# Substitutions in a nanobody against an archaeal nucleotide-binding protein

The target is a nucleotide-binding protein from a Thorarchaeota archaeon.

Target sequence: MVPQIVILDTNILTVPAQFGIDIFEETERELETNIDFVILESVMRELERKFKNSSPAEKQKFRIALDLTNRCRIEKKMDSNNKSSVDEQILEFAKLSHGVIATNDKKLIEQAVSQGLPVLFLRGKKRLQLRGIIN

Starting nanobody, numbered sequentially: QVKLEESGGGLVQAGGSLRLSCAASGRSFSLYVMGWFRQTPGKERELVAAISLFAVDIHYADSVKGRFTISRDNAKSTVYLQMNSLKPEDTAVYYCAAEYVVTDTKYWGPGTQVTVSS

All structures and outcomes here are computed, not measured, and reflect how a prediction model judges each variant's interface.

## Variant 1

Q: What happens with asparagine in place of the nanobody's Ser52 (CDR2) and lysine in place of its Tyr100 (CDR3)?

A: The result is a large predicted loss. In the starting baseline, Ser52 hydrogen-bonds to target Glu48 and Tyr100 to target Asn70. Both replacements can donate hydrogen bonds, but perhaps with unsuitable geometry, since the variant cannot be placed reliably on the target.

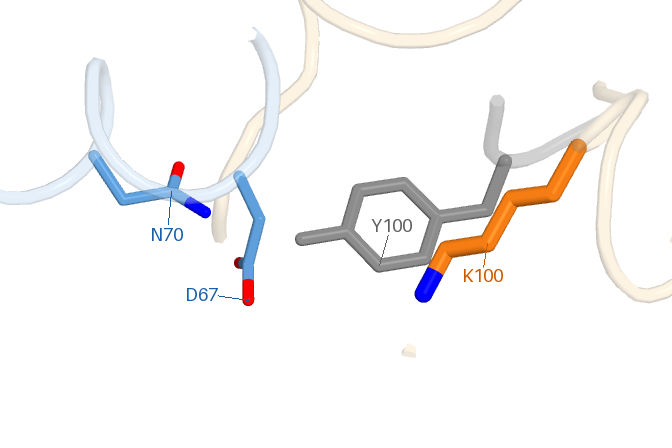
Lysine in place of Tyr100, overlaid on the baseline pose near target Asp67 and Asn70, with the old side chain gray, the new orange and target residues blue. These views use one predicted model apiece and draw its polar contacts as dashes; the description keeps to bonds found in a majority of the models.

## Variant 2

Q: How does CDR2 take glutamate in place of Ser52 and glycine in place of Val56?

A: The modelled interface deteriorates sharply, and its arrangement becomes uncertain. Glutamate may repel Ser52's partner, target Glu48. Glycine removes the side chain that rests against target Arg45, Glu48 and Arg49. Either substitution could be responsible.

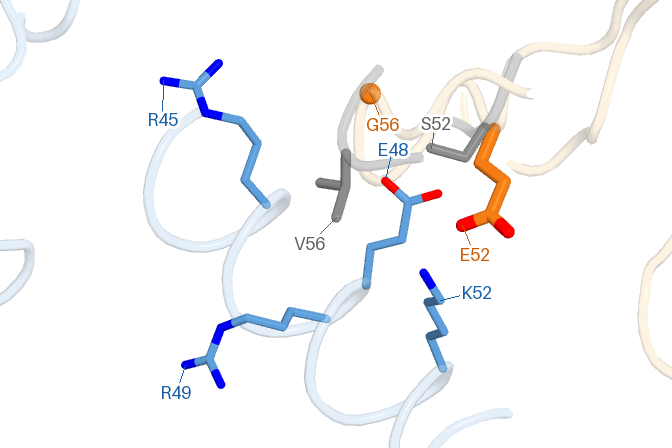
Glutamate in place of Ser52 and glycine in place of Val56, overlaid on the baseline pose near target Arg45, Glu48, Arg49 and Lys52.

## Variant 3

Q: What about isoleucine in place of Leu53 and threonine in place of Asp57, both in CDR2?

A: This pair badly underperforms in silico, with no dependable pose. Leu53 lies against target Glu48 and hydrogen-bonds to it through the backbone, while Asp57 forms a salt bridge with target Lys52. Threonine gives up that charge, and isoleucine's branch near the backbone may distort the loop.

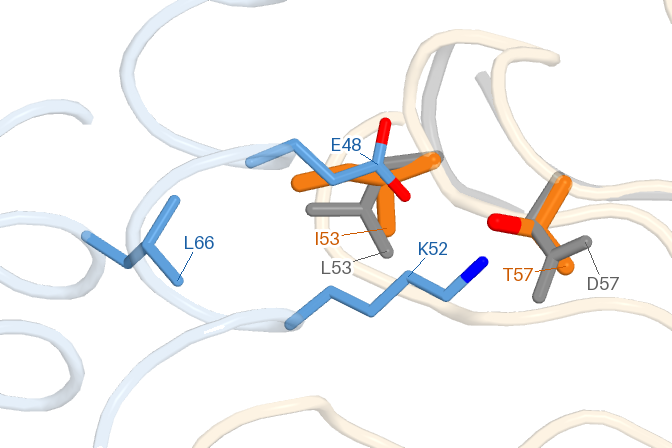
Isoleucine in place of Leu53 and threonine in place of Asp57, overlaid on the baseline pose near target Glu48, Lys52 and Leu66.

## Variant 4

Q: What follows from tryptophan in place of Phe54 (CDR2) and isoleucine in place of Asp104 (CDR3)?

A: They are expected to hurt greatly, and the docking is unresolved. Phe54 sits along target Glu41, Met44 and Arg45, where tryptophan's double ring may be too bulky. Uncharged isoleucine also cannot keep Asp104's salt bridge to target Arg63.

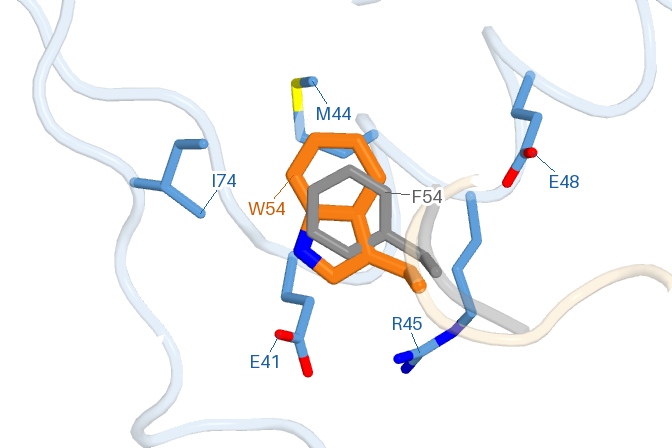
Tryptophan in place of Phe54, overlaid on the baseline pose near target Glu41, Met44, Arg45 and Glu48.

## Variant 5

Q: How do aspartate in place of Ser28 (CDR1) and isoleucine in place of Leu53 (CDR2) fare?

A: They bring a large predicted loss. Ser28 hydrogen-bonds to target Asn70, but the new model is too uncertain to show whether aspartate could do so. Isoleucine at 53 is shared with variant 3, making it a suspect, although neither variant isolates it.

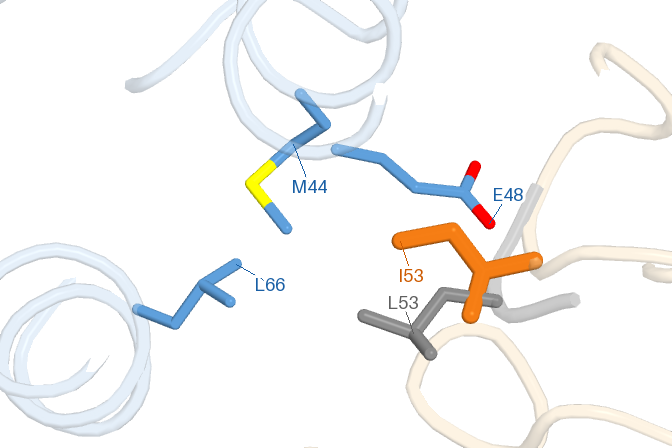
Isoleucine in place of Leu53, with target Met44, Glu48 and Leu66.

## Variant 6

Q: What is the effect of methionine in place of Phe54 (CDR2) and lysine in place of Val102 (CDR3)?

A: The modelled interface deteriorates severely, leaving no trustworthy placement. Methionine trades a flat ring for a flexible chain, which may cover the target helix less well. Val102 touches target Asp67, so lysine looks complementary, but any attraction fails to rescue this pair.

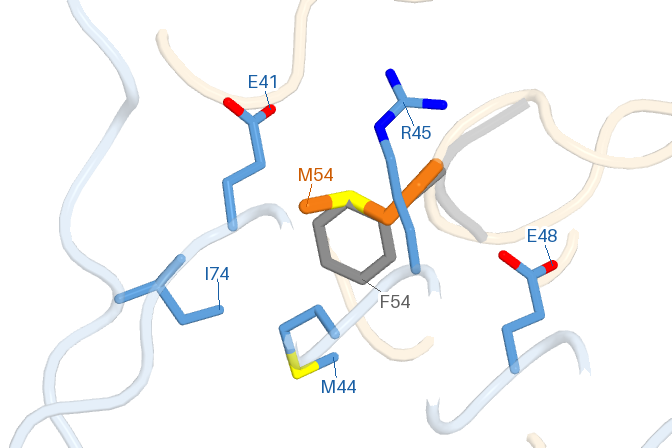
Methionine in place of Phe54, with target Glu41, Met44, Arg45 and Glu48.

## Variant 7

Q: How does CDR2 respond to glycine in place of Leu53 and tyrosine in place of Phe54?

A: The variant outperforms in silico and becomes the baseline. Tyr54 keeps phenylalanine's contacts with target Glu41, Met44 and Arg45, and takes over the packing against target Glu48 that Leu53 supplied. Both positions retain their backbone hydrogen bonds to that glutamate, although nanobody Val101 loses touch with target Phe51. Glycine may let the loop settle around the ring, but the two contributions cannot be separated.

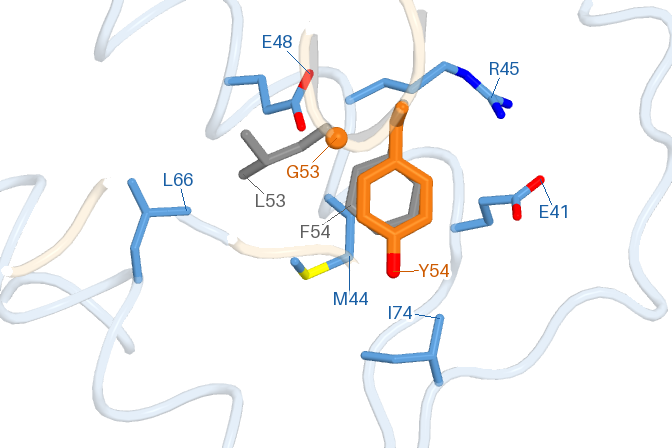
Glycine in place of Leu53 and tyrosine in place of Phe54, with target Glu41, Met44, Arg45 and Glu48.

## Variant 8

Q: What does alanine in place of Gly53 do in CDR2?

A: One added methyl group causes a large predicted loss. Gly53 bonds to target Glu48 through its backbone, whereas the alanine variant has no credible pose. The loop may need glycine's conformational freedom when Tyr54 is next door. Size alone is an incomplete explanation, because leucine is tolerated beside Phe54.

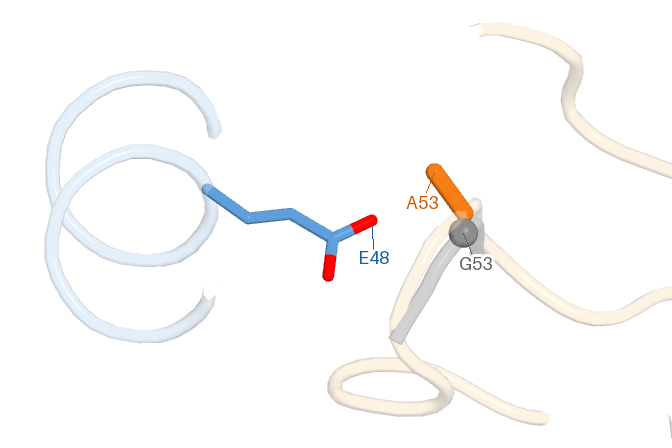
Alanine in place of Gly53, with target Glu48.

## Variant 9

Q: What if CDR1 carries tyrosine in place of Ser28 and arginine in place of Ser30?

A: The pair is expected to hurt substantially, and the nanobody's position becomes unclear. Ser28 hydrogen-bonds to target Asn70, while Ser30 only grazes target Glu48. Two much larger side chains may crowd the loop away from the target.

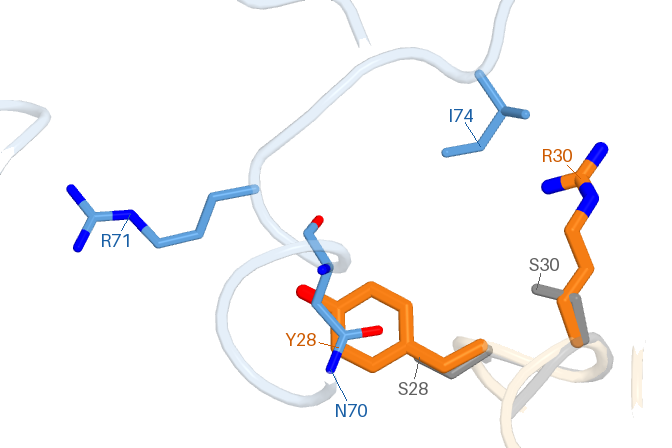
Tyrosine in place of Ser28 and arginine in place of Ser30, overlaid on the baseline pose near target Asn70, Arg71 and Ile74.

## Variant 10

Q: How does tyrosine in place of Leu31, in CDR1, compare?

A: It underperforms in silico by a wide margin. Leu31 makes a hydrophobic contact with target Leu66. A longer, rigid ring with a polar tip may not fit there, though no reliable structure emerges to confirm this.

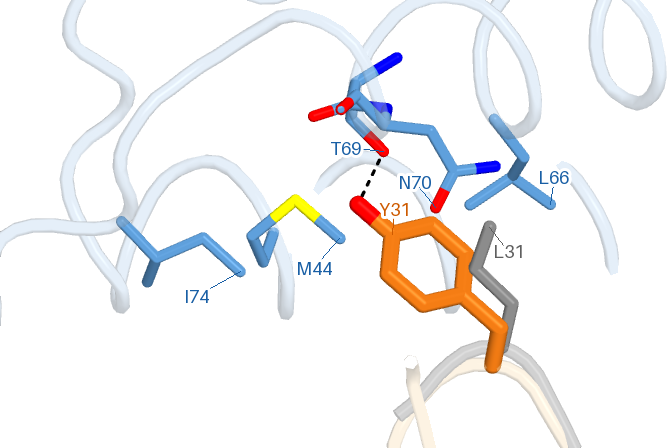
Tyrosine in place of Leu31, with target Met44, Leu66, Thr69 and Asn70.

## Variant 11

Q: What comes of lysine in place of Val56 in CDR2?

A: The predicted loss is large. Valine nestles among target Arg45, Glu48 and Arg49, but with lysine the nanobody docks differently and residue 56 finds no consistent partner. Repulsion from the arginines plausibly outweighs attraction to the glutamate. Charged side chains also have carbon stems, which a small hydrophobic residue can lean on.

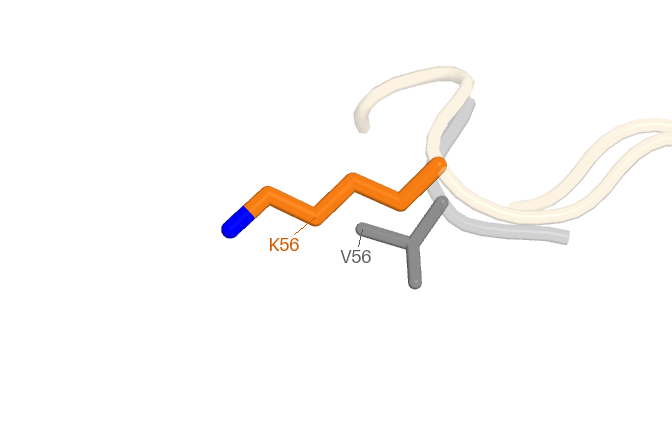
Lysine in place of Val56, with the baseline nanobody overlaid on the variant's pose.

## Variant 12

Q: How does CDR3 take serine in place of Tyr100 and phenylalanine in place of Val102?

A: The modelled interface deteriorates greatly and lacks a convincing arrangement. Serine is probably too short to reproduce Tyr100's hydrogen bond to target Asn70, and phenylalanine may overfill the spot where valine meets target Asp67.

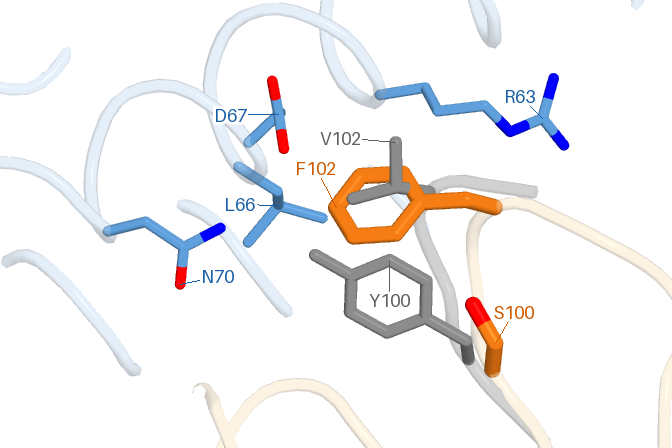
Serine in place of Tyr100 and phenylalanine in place of Val102, with target Arg63, Leu66, Asp67 and Asn70.

## Variant 13

Q: What happens with aspartate in place of Ser30 in CDR1?

A: This gives a predicted gain, and Asp30 joins Gly53 and Tyr54 in the baseline. Serine only brushes target Glu48, and aspartate adds similarly faint contact with target Met44 and Ile74. With no new hydrogen bond or salt bridge, the contacts do not explain the gain.

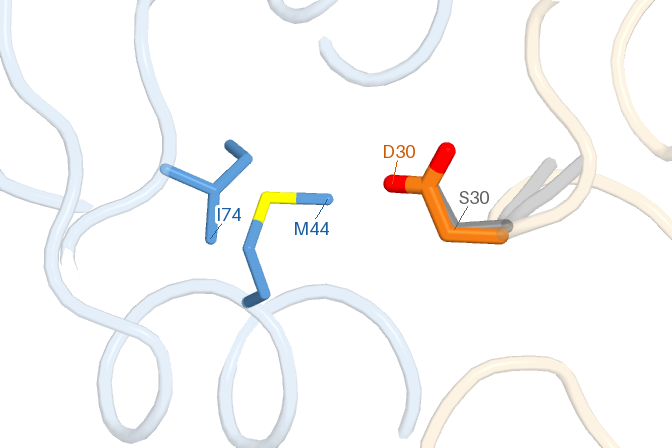
Aspartate in place of Ser30, with target Met44 and Ile74.

## Variant 14

Q: What does histidine in place of Leu31 do in CDR1?

A: It is expected to hurt considerably. Histidine still lies against target Leu66 and adds hydrogen bonds to that residue's backbone and to target Thr69. However, nanobody Val101 loses its contact with target Leu66. Together with variant 10, this suggests that the site prefers an aliphatic side chain, and that extra hydrogen bonds need not repay disturbed hydrophobic packing.

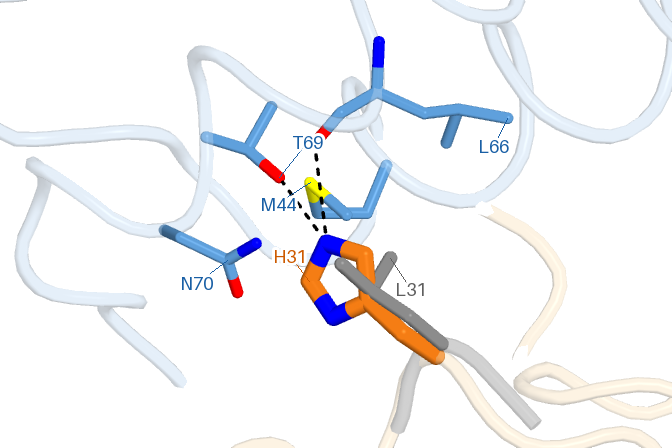
Histidine in place of Leu31, with target Met44, Leu66, Thr69 and Asn70.

## Variant 15

Q: How does leucine in place of both Asp57 (CDR2) and Val101 (CDR3) fare?

A: The variant heavily underperforms in silico. Leu57 still touches target Lys52 but cannot form the salt bridge, and nanobody Val56 parts from target Arg49. Leu101 keeps valine's contacts with target Arg63 and Leu66 and reaches target Phe51, while nanobody Val102 gains target Leu66. The added CDR3 packing apparently fails to offset other costs, though neither substitution is isolated.

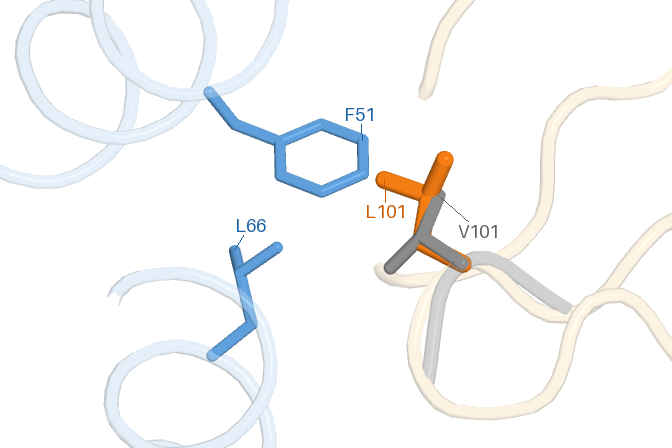
Leucine in place of Val101, with target Phe51 and Leu66.

## Variant 16

Q: What about proline in place of Ser28 (CDR1) and tyrosine in place of Val102 (CDR3)?

A: A large predicted loss results. Proline touches target Asn70 without serine's hydrogen bond, and Tyr102 gives up valine's contact with target Asp67, merely skimming target Arg63. Elsewhere in the nanobody, Leu31 shifts from target Leu66 to Asn70, Tyr100 switches its hydrogen bond from target Asn70 to Asp67, and Asp104 loses its salt bridge. Both loops seem to be displaced along the helix.

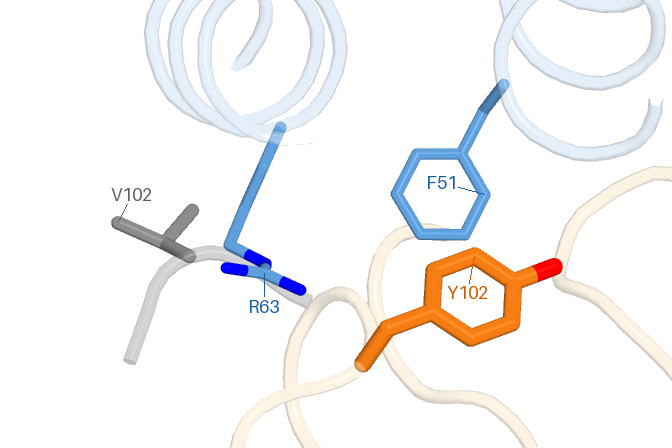
Tyrosine in place of Val102 near target Phe51 and Arg63, with the baseline nanobody overlaid on the variant's pose.

## Variant 17

Q: What follows from tyrosine in place of Asp57 (CDR2) and proline in place of Val102 (CDR3)?

A: The modelled interface improves, and both substitutions enter the baseline. Tyr57 rests against target Lys52, Pro102 contacts target Leu66 as well as Asp67, and nanobody Val101 regains target Phe51. The salt bridges to target Lys52 and Arg63 both disappear, so neither looks essential. Compact proline may stiffen CDR3 while tyrosine offers the lysine a broad face, but the credit belongs to the pair.

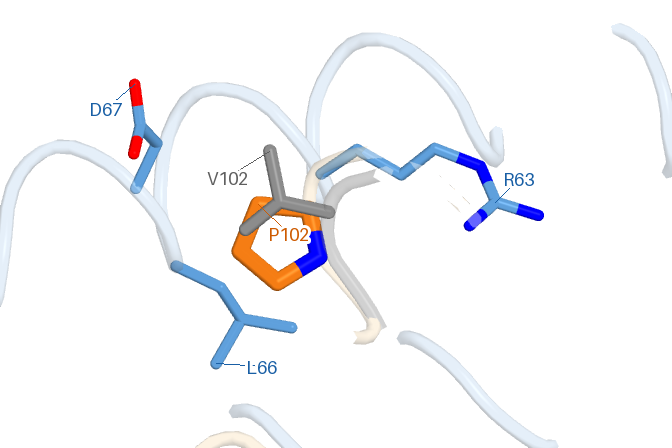
Proline in place of Val102, with target Arg63, Leu66 and Asp67.

## Variant 18

Q: How does CDR2 respond to arginine in place of Tyr54?

A: The predicted loss is severe, and the baseline stands. Tyrosine spreads across target Glu41, Met44, Arg45 and Glu48, whereas the arginine variant cannot be docked with confidence. Despite the nearby glutamates, losing the ring and approaching target Arg45 with a like charge may cost too much.

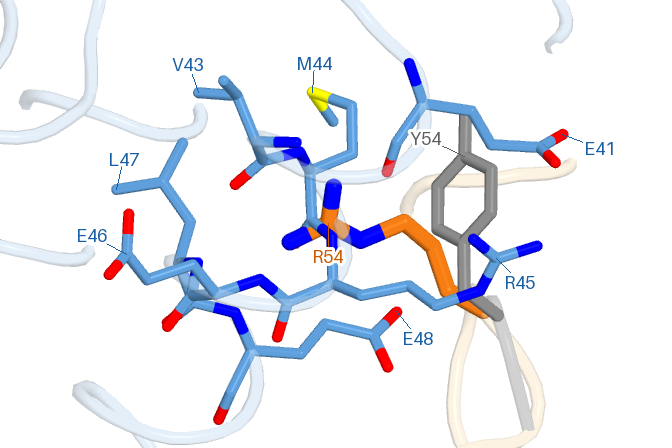
Arginine in place of Tyr54, overlaid on the baseline pose near target Glu41, Met44, Arg45 and Glu48.

## The resulting design

Variant 17 is the best overall, carrying Asp30, Gly53, Tyr54, Tyr57 and Pro102. It far outperforms the start in silico, and its interface is predicted with confidence.

Final sequence: QVKLEESGGGLVQAGGSLRLSCAASGRSFDLYVMGWFRQTPGKERELVAAISGYAVYIHYADSVKGRFTISRDNAKSTVYLQMNSLKPEDTAVYYCAAEYVPTDTKYWGPGTQVTVSS

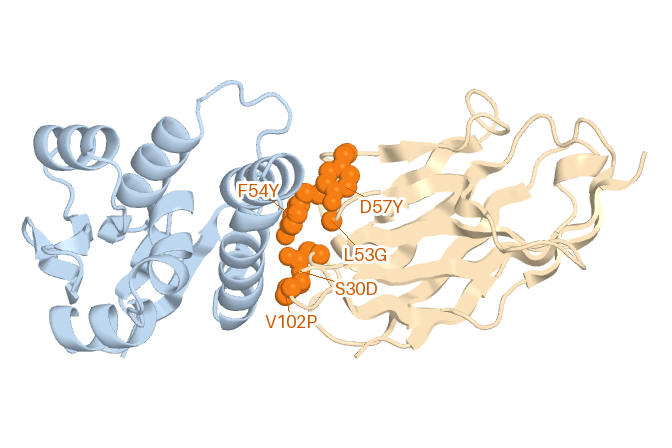
The whole final complex, with the target pale blue, the nanobody pale orange and side chains that differ from the start as orange spheres.

## What this target wants from a binder

Along the target's helical stretch from Glu41 to Lys52, the predictions favor a CDR2 that hydrogen-bonds to target Glu48 through Ser52 and the backbones of Gly53 and Tyr54. They favor tyrosine rings at nanobody positions 54 and 57, though each arrives with a partner substitution, and a small hydrophobic residue at 56.

Around target Leu66, they favor compact nonpolar side chains: the nanobody's Leu31, Val101 and Pro102. Its Ser28 and Tyr100 supply hydrogen bonds to target Asn70, and its Asp30 is preferred for unclear reasons.

The single substitutions argue against alanine at nanobody position 53, positive charge at 54 or 56, and polar rings at 31. Less directly, the pairs argue against isoleucine at 53 and large side chains at 102. Overall, the predictions appear to favor close fit over added hydrogen bonds or charge pairing.